# A helical minibinder on the surface of a ferredoxin

The binder covered a largely nonpolar stretch of a ferredoxin from Methanocaldococcus, where short helices and cysteine-containing loops lie side by side, bordered by polar and charged side chains. The binder itself was a 67-residue chain of three helices. All structures and outcomes described here were computed, so they are predictions of binding and not measurements.

Target sequence: MSEDLPIIGKDALGRVIKDWSKKPWWGIDRKKIEWYPKINYDKCIGCGLCFITCANRVVFDWDKEKKKPVVARPYNCVVACTTCKKLCPVDALEFPDKEYMQKIIKENKLLAKAKEILKNHNLI

Starting binder sequence: YDLEEMIMKFQDEFDPHFTIHRVQRMIENLKQLRSLVDEGIRPLIDRVIKMMEALLKKMEKELRRRR

Computed backbone of the complex, before any changes:
């Protein structure tokens, strides 16, 4: 991870916010990958566990008026991460399905890239 | 919402080996979050804090045992 990412603010808990959208994923522009949580506000109870757990990437802000999280920085999300969904007590967080990630992997030939890396390190 | 299921999900996600510093930081953040959530939600946050404090004590005890 690059420590040189621009700082873009602090959140309501005083956590430093960096622009992680500037860091490619497997050499792919992060903004080309639509992997991030979406909140079903009909289910959300405003517990903030998702806001808490996303401490490094700081994908969420806190809406003090509604006392609920908002997805403020979707492209800060770690591709394929679902930790906030797993912690949500009411399953209010939605991510793209497995088929979407399979499409990204195929279109960018990531299986071939992974095999080359393993071969170069004498692991296959 | 099912508190037992929620505790199990939270424990599974926080069961990976955390450093003591990271757990302490998380507890501080949970205490700040407590003031931001609706009053009816605060008992849930308090239960999460207690679980994290118990984890921290286990980690600190393990560290002392290795000295």
């Amino acid at each position: 991870m690059s420590e040189d990412l621009p700082i873009i603010g602090k959140d309501a808990l005083g956590r430093v916010i960096k622009d992680w959208s500037k860091k490619p994923w497997w050499g792919i522009d992060r903004k080309k990958i639509e992997w991030y949580p979406k909140i079903n506000y009909d289910k959300c109870i405003g517990c903030g566990l998702c806001f808490i757990t996303c401490a490094n990437r700081v994908v969420f802000d806190w809406d003090k008026e509604k006392k609920k999280p908002v997805v403020a920085r979707p492209y800060n999300c770690v591709v394929a991460c679902t930790t906030c969904k797993k912690l949500c007590p009411v399953d209010a967080l939605e991510f793209p399905d497995k088929e979407y990630m399979q499409k990204i992997i195929k279109e960018n030939k990531l299986l071939a890239k992974a095999k080359e890396i393993l071969k170069n390190h004498n692991l296959i | 919402y099912d508190l037992e299921e929620m505790i199990m999900k939270f424990q599974d996600e926080f069961d990976p080996h955390f450093t003591i510093h990271r757990v302490q930081r998380m507890i501080e953040n949970l205490k700040q979050l407590r003031s931001l959530v609706d009053e009816g939600i605060r008992p849930l946050i308090d239960r999460v804090i207690k679980m994290m404090e118990a984890l921290l004590k286990k980690m600190e005890k393990e560290l002392r045992r290795r000295r």

At the outset, the binder's second helix laid Met26, Leu30 and Leu33 against target Ile52, while its Asn29 and Gln32 rested on target Leu13. Binder Leu36 and Val37 met target Trp62. From the third helix, Ile41 contacted target Ile45 and Cys47, and Val48 contacted target Leu49. Each mutant was built from, and compared with, the best design up to that point, called the template.

## The surface near target Lys86, Pro89 and Thr53

The first mutant had asparagine in place of Glu13, in the binder's first helix. As long as this edit was included, the binder was predicted to outbind the template. The glutamate had made no lasting contact, whereas the asparagine lay against target Lys86 and hydrogen-bonded to its backbone. An amide can donate a hydrogen bond to a backbone carbonyl, which a carboxylate cannot, and this may explain the gain. Binder Phe10 also settled onto target Leu49, and binder Leu33 onto target Trp62. Asn13 was carried forward.

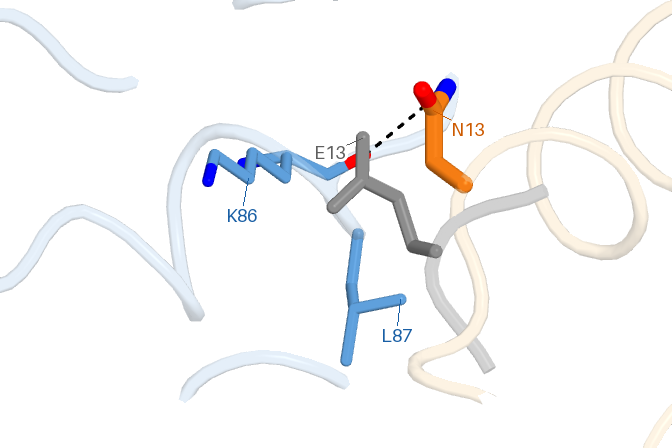
Asparagine in place of binder Glu13 near target Lys86 and Leu87, with the old side chain in gray, the new one in orange and target residues in blue. The close-ups each come from a single predicted structure, whose polar contacts are dashed; only those that persist from model to model count as bonds in the text.

The next mutant had asparagine in place of Leu44, in the third helix. Its predicted interaction lost a great deal of strength against the template, and no reliable bound arrangement emerged. The leucine had only grazed target Ile45, Cys47 and Pro89. A polar amide may have been costly in those nonpolar surroundings, or the leucine may have been needed to hold the binder's own helices together.

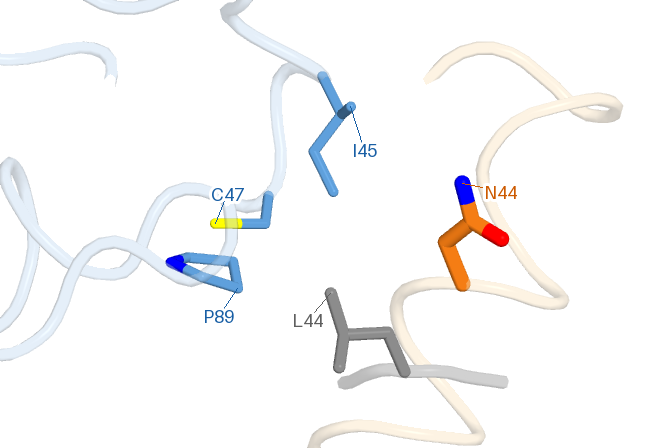
Asparagine in place of binder Leu44, with target Ile45, Cys47 and Pro89.

Glutamate in place of Lys9, in the first helix, was combined with tyrosine in place of Phe18, in the following loop. The double change seemed to hurt predicted binding badly. Lys9 had rested on target Pro89 and formed a salt bridge with target Asp91. Glu9 did neither, and Tyr18 lost the phenylalanine's faint contact with target Thr53. The binder shifted, its N-terminal end finding target Trp26 and Lys23, while Tyr1, Met6 and Phe10 left target Ile45, Pro89 and Leu49, respectively. Repulsion between Glu9 and target Asp91 was a plausible cause, although this mutant alone could not separate the two edits.

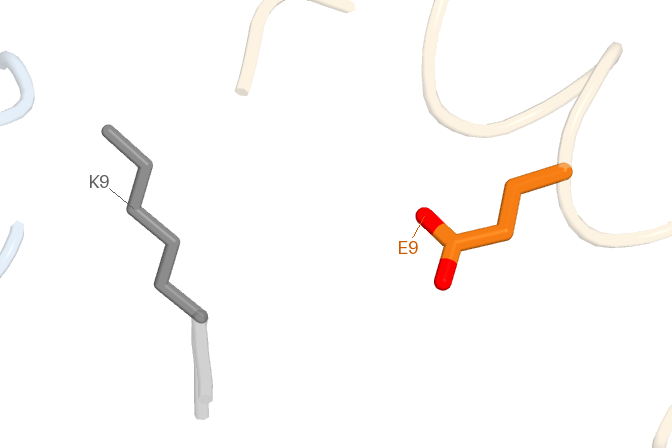
Glutamate in place of binder Lys9, with no target residue close enough to be drawn.

Tyrosine in place of Phe18 was then paired with tyrosine in place of Arg22, in the second helix. As far as predicted binding to the target went, the pair was neutral. Tyr22 hydrogen-bonded to the backbone of target Thr53, as the arginine had, so that bond did not require a positive charge. Tyr18 brushed target Thr53 and Thr83, and binder Tyr1 lost its contact with target Ile45. Neither edit was kept.

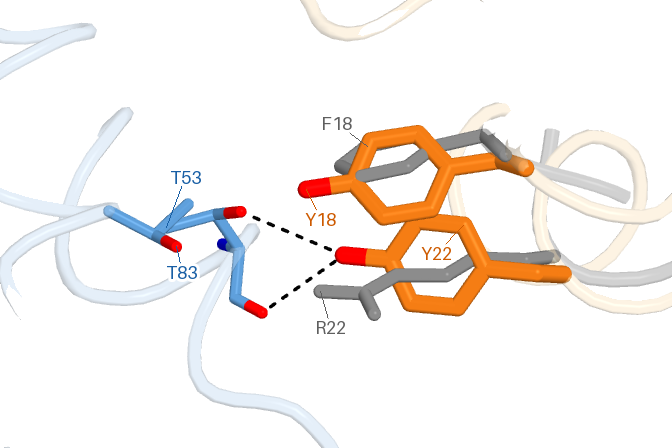
Tyrosines in place of binder Arg22 and Phe18, with target Thr53 and Thr83.

Tyrosine in place of Phe18 was also tried alone. With this edit included, the binder was expected to track the template closely. Either ring made only glancing contact with target Thr53, and binder Val37 came to rest on target Cys47. Because the added hydroxyl was tolerated, Glu9 became the likely cause of the earlier double mutant's large loss. The template kept Phe18.

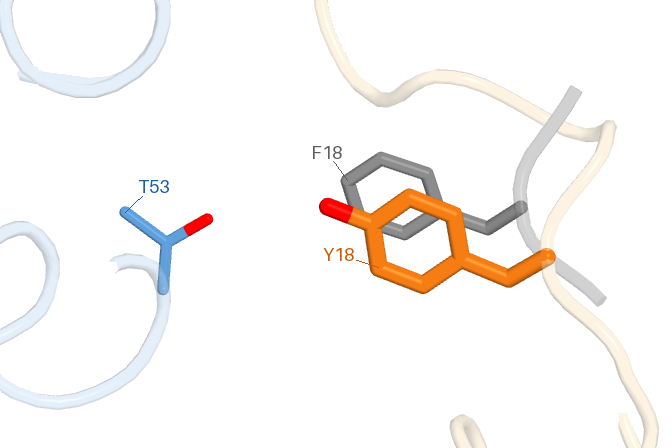
Tyrosine in place of binder Phe18, beside target Thr53.

## The patch around target Cys47, Leu49 and Ile52

With histidine in place of Leu30, in the middle of the second helix, the modelled interaction lost much of the template's strength. The leucine had lain against target Ile52, but the histidine mutant could not be placed on the target with confidence. A rigid, polar imidazole ring probably fitted poorly in this nonpolar site, where its nitrogens would have had few partners.

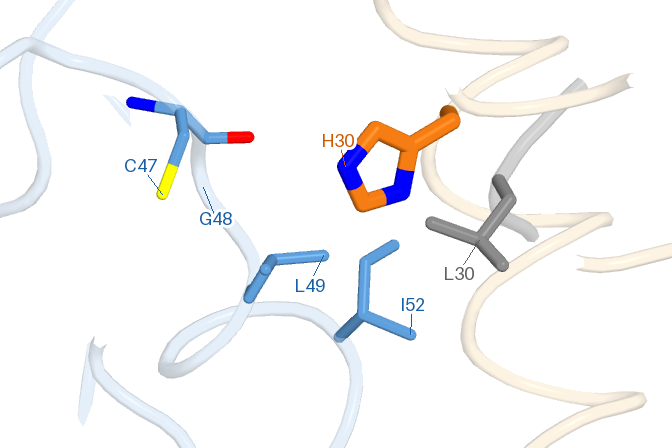
Histidine in place of binder Leu30, with target Cys47, Gly48, Leu49 and Ile52.

Another mutant carried lysine in place of the binder's own Ile45, in the third helix. This change seemed to hurt predicted binding severely, again leaving no dependable bound structure. The isoleucine had been in only slight contact with target Cys47 and Leu49. As at neighboring position 44, a lightly touching hydrophobic residue proved sensitive to a polar replacement, perhaps because the new charge would have been buried at the interface or within the binder.

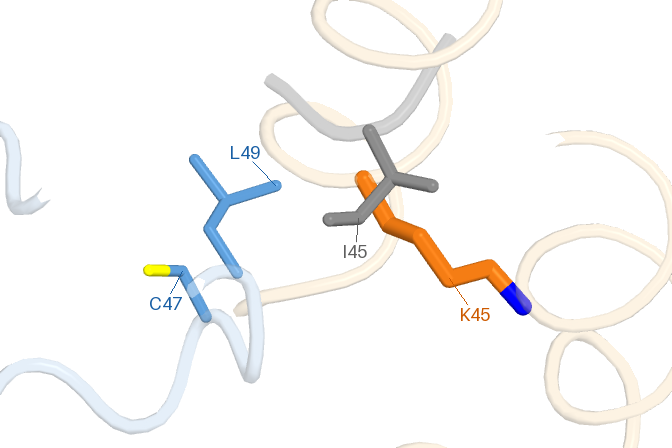
Lysine in place of binder Ile45, with target Cys47 and Leu49.

Position 30 was revisited with alanine in place of Leu30. For predicted binding, this edit was beneficial. The alanine scarcely reached target Ile52, yet contacts appeared elsewhere: binder Phe18 met target Thr83, and binder Arg22 hydrogen-bonded to target Thr53 beyond its existing backbone bond. Binder Gln32 exchanged its packing against target Leu13 for a hydrogen bond to that residue's backbone. Read alongside the histidine result, this suggested a cramped site where a small, nonpolar, helix-favoring residue let the surrounding surfaces settle together. Ala30 joined Asn13 in the template.

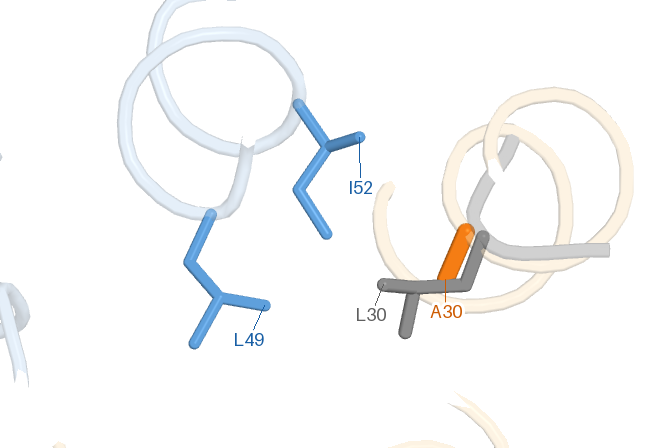
Alanine in place of binder Leu30, with target Leu49 and Ile52.

Tyrosine in place of Ile41 came next, near the start of the third helix. With it, the binder was predicted to underperform the template by a wide margin. The isoleucine had nestled against target Ile45 and Cys47. The tyrosine instead lay against target Ala12, Leu13, Trp62 and Lys64, with the whole binder in a different orientation. The large ring apparently did not fit the original site, and its new contacts did not compensate.

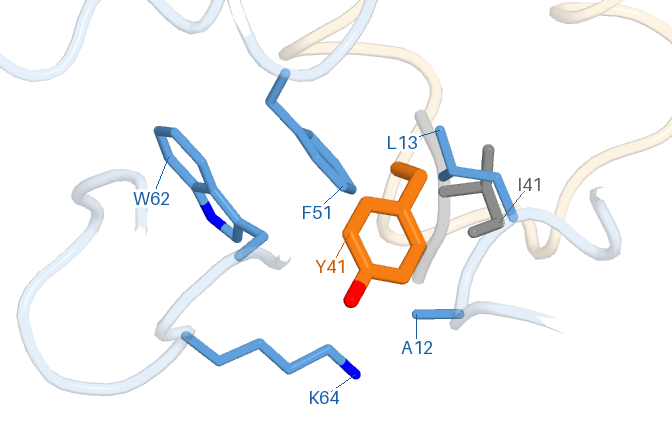
Tyrosine in place of binder Ile41, with target Ala12, Leu13, Phe51, Trp62 and Lys64.

## The target loops around Ile45 and Pro89, and their flanks

With glycine in place of Lys9, the computed interaction lost strength against the template. In this template the lysine only skimmed target Pro89, and the glycine made no stable contact. The binder shifted, so that Met6 left target Ile45 and Pro89 and Phe10 left target Leu49. Renewed packing of binder Gln32 on target Leu13 and binder Val37 on target Cys47 did not make up for this. Glycine offers no side chain and favors helices poorly, so it may have loosened the first helix.

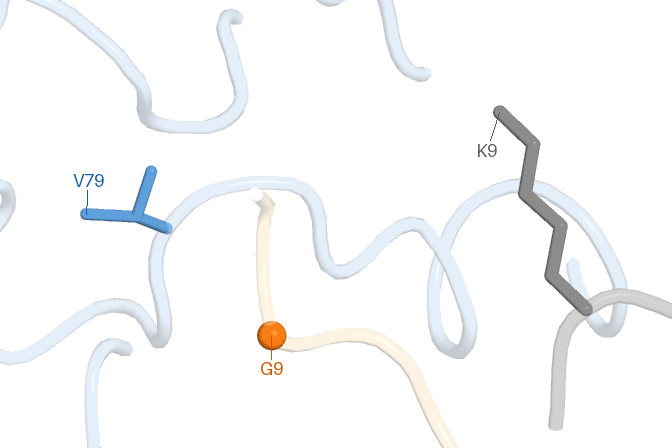
Glycine in place of binder Lys9, with target Val79.

Phenylalanine in place of Tyr1, at the N terminus, was combined with tyrosine in place of Asp38, in the loop before the third helix. These changes seemed to do essentially nothing to predicted binding. Phe1 retained the contact with target Val90 and added target Ile45, while Tyr38 leaned on target Lys67, which the aspartate had hardly reached. Extra packing at these edges brought no net benefit, and the template was unchanged.

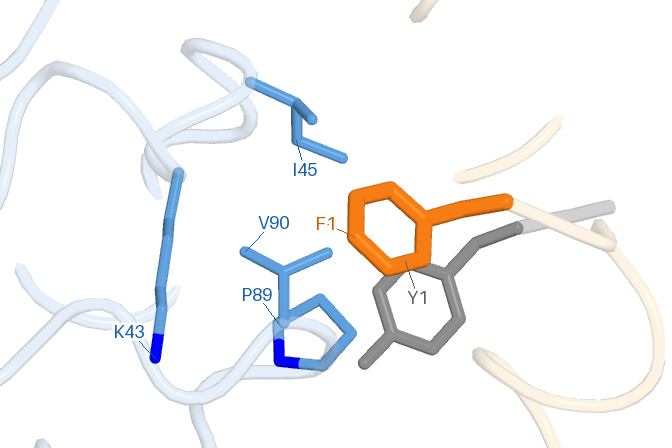
Phenylalanine in place of binder Tyr1, with target Lys43, Ile45, Pro89 and Val90.

Proline in place of Asp15, in the loop after the first helix, came together with aspartate in place of Arg22. In terms of predicted binding, the pair was beneficial. Asp15 had had no regular partner, whereas the proline sat against target Leu87. Asp22 gave up the arginine's hydrogen bonds to target Thr53. Elsewhere, binder Lys9 hydrogen-bonded to the backbone of target Cys88, binder Arg25 hydrogen-bonded to target Asn56, and binder Val37 packed against target Cys47. Binder Asn13 lost its bond to the backbone of target Lys86, and binder Phe18 left target Thr83.

A proline could have stiffened the loop while presenting a nonpolar face to the leucine, but neither edit was tested alone, so the credit could not be divided. Both were carried forward with Asn13 and Ala30.

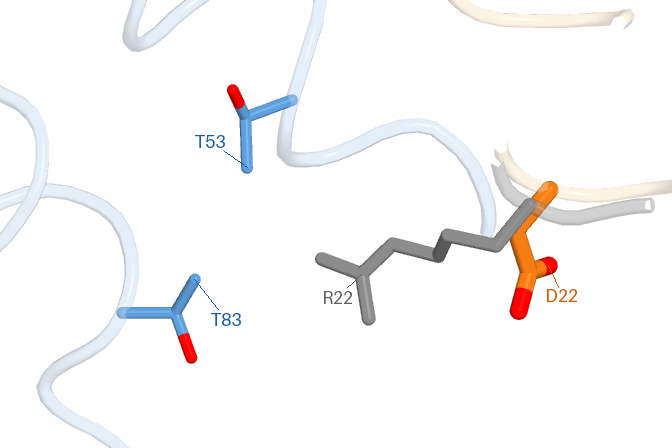
Aspartate in place of binder Arg22, with target Thr53 and Thr83.

Tyrosine in place of Ile41 was tested again on this new template. Carrying it, the binder was expected to fall far short of the template. The isoleucine had still been seated on target Ile45 and Cys47, and this time the mutant had no credible placement at all. A large loss in two backgrounds supported the inference that the site suited a compact aliphatic side chain.

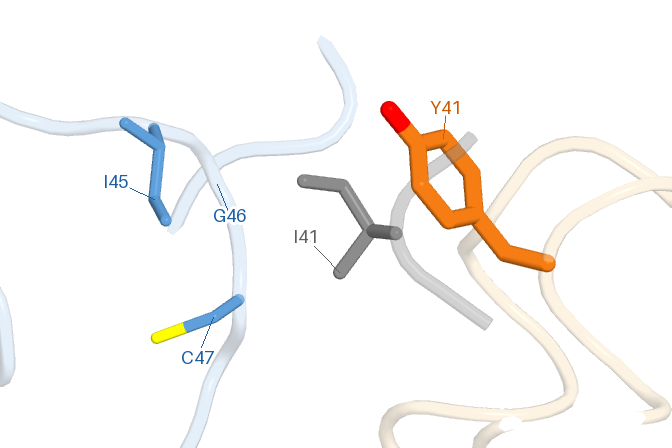
Tyrosine in place of binder Ile41, with target Ile45, Gly46 and Cys47.

## The rim of the interface and the binder's outer surface

With glutamate in place of His21, in the second helix, the predicted interaction kept the strength of the template. Neither side chain held a contact with the target, so the added negative charge probably faced solvent. The edit was not adopted.

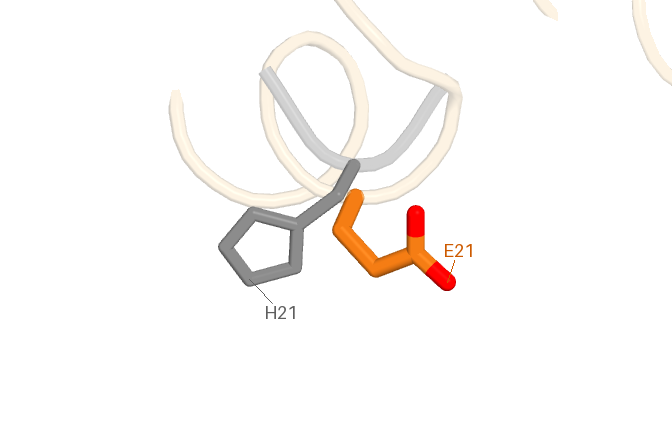
Glutamate in place of binder His21, with no target residue close enough to be drawn.

Lysine in place of Gln32, farther along the same helix, seemed to do nothing to predicted binding. Both residues hydrogen-bonded to the backbone of target Leu13. A long side chain ending in a donor appeared sufficient, whether charged or neutral, and Gln32 stayed.

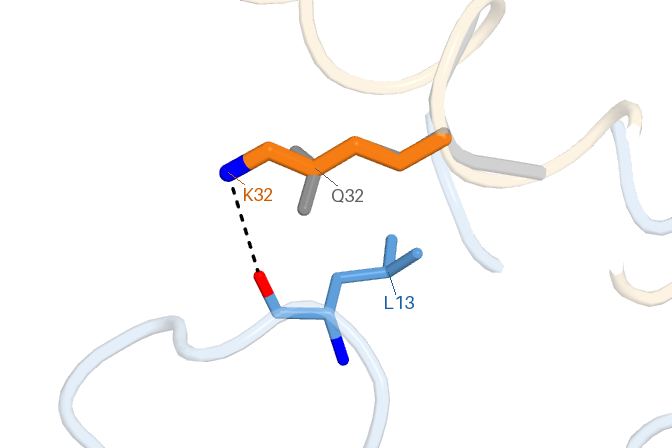
Lysine in place of binder Gln32, beside target Leu13.

Threonine in place of Lys9 was neutral as far as modelled binding went. The lysine had hydrogen-bonded to the backbone of target Cys88 and lain against target Pro89, whereas the threonine only brushed those residues and target Lys86. Binder Asn13 regained its bond to the backbone of target Lys86, perhaps offsetting the loss, while binder Met6 left target Ile45. A positive charge was therefore dispensable here. Across the three replacements, position 9 seemed to need a side chain that was not acidic, and Lys9 was retained.

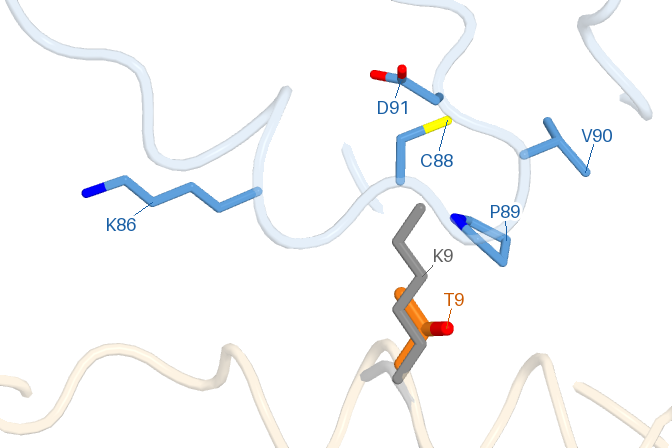
Threonine in place of binder Lys9, with target Lys86, Cys88, Pro89, Val90 and Asp91.

With tyrosine in place of Phe14, in the loop after the first helix, the binder was predicted to underperform the template. Both rings made only marginal contact with target Leu87, so the contacts did not explain the loss. Phe14 remained.

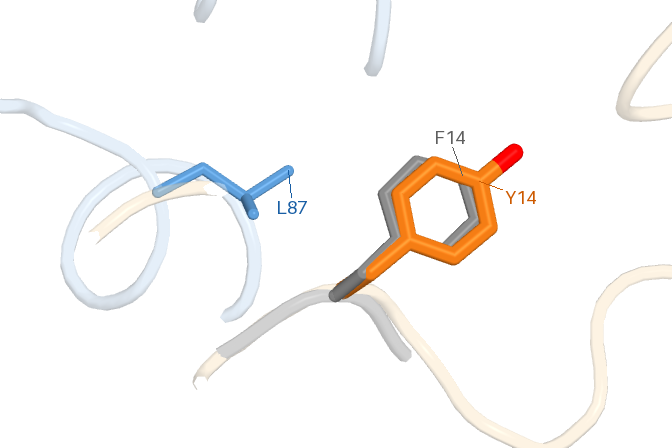
Tyrosine in place of binder Phe14, beside target Leu87.

With methionine in place of Tyr1, the computed interaction held the template's strength. A faint contact with target Ile45 gave way to an equally faint one with target Pro89. Like the earlier mutant containing Phe1, this suggested a tolerant chain end, and the edit was not kept.

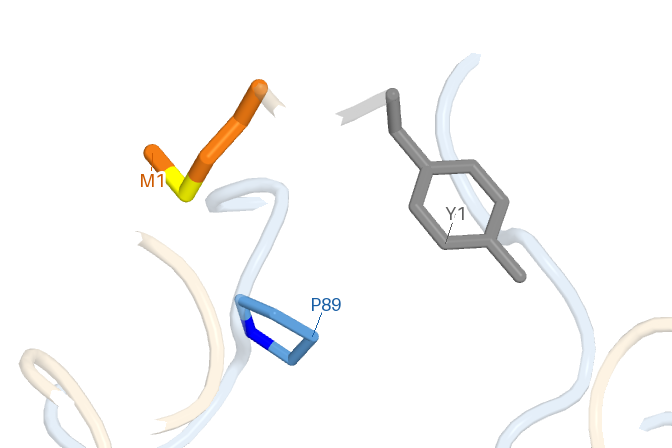
Methionine in place of binder Tyr1, beside target Pro89.

Alanine in place of Leu63, near the end of the third helix, appeared to make no difference to predicted binding. Neither residue engaged the target, and the only gain was packing of binder Gln32 against target Leu13. The template kept Leu63.

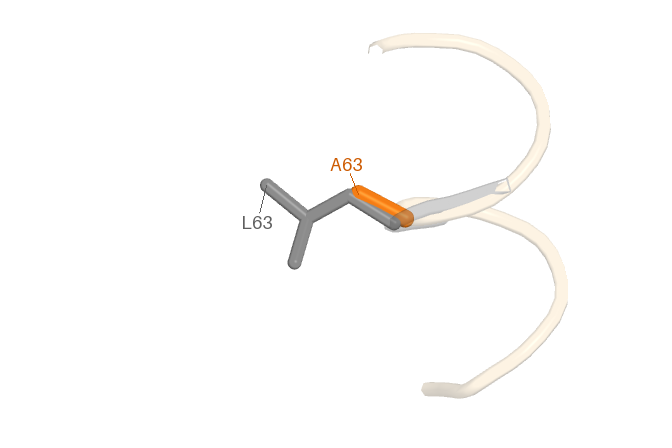
Alanine in place of binder Leu63, with no target residue close enough to be drawn.

## The interface as a whole

The best design carried asparagine in place of Glu13, proline in place of Asp15, aspartate in place of Arg22 and alanine in place of Leu30. It was predicted to bind far better than the starting design, and its interface was modelled with confidence.

Final binder sequence: YDLEEMIMKFQDNFPPHFTIHDVQRMIENAKQLRSLVDEGIRPLIDRVIKMMEALLKKMEKELRRRR

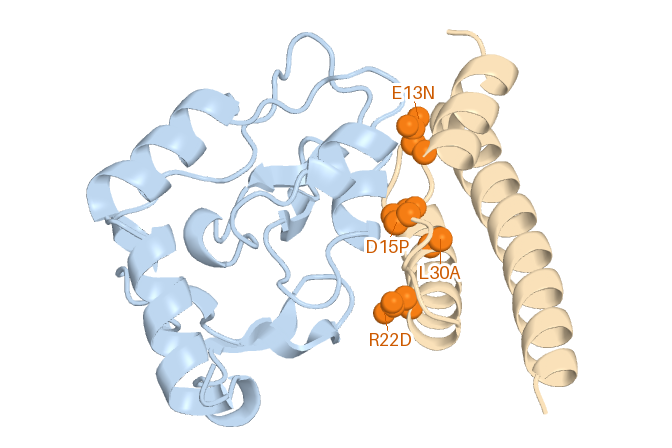
The final complex, with the target in pale blue, the binder in pale orange and the side chains that differ from the start as orange spheres.

The predictions favored a continuous nonpolar face on the binder. Met6 and Phe10 covered target Ile45, Pro89, Leu49 and Leu87, while Met26 lay on target Thr53. Leu33, Leu36 and Val37 spanned target Gly48, Ile52, Trp62 and Cys47, and Val48 met target Leu49. These residues were never varied, so their importance was inferred from contacts. The mutants pointed more directly to a small nonpolar residue at binder position 30, a compact aliphatic one at 41, and hydrophobic ones at 44 and 45.

Around this face, the predictions favored asparagine at binder position 13, against target Lys86, and proline at 15, against target Leu87, the latter tested only together with Asp22. Binder Lys9, Arg25 and Gln32 supplied hydrogen bonds to target Cys88, Asn56 and Leu13, although threonine served equally at 9 and lysine at 32. Binder positions 1, 18, 21, 38 and 63 tolerated the replacements tried. The predictions argued against histidine at 30, tyrosine at 14 or 41, polar or charged side chains at 44 and 45, and glycine or, very probably, glutamate at 9.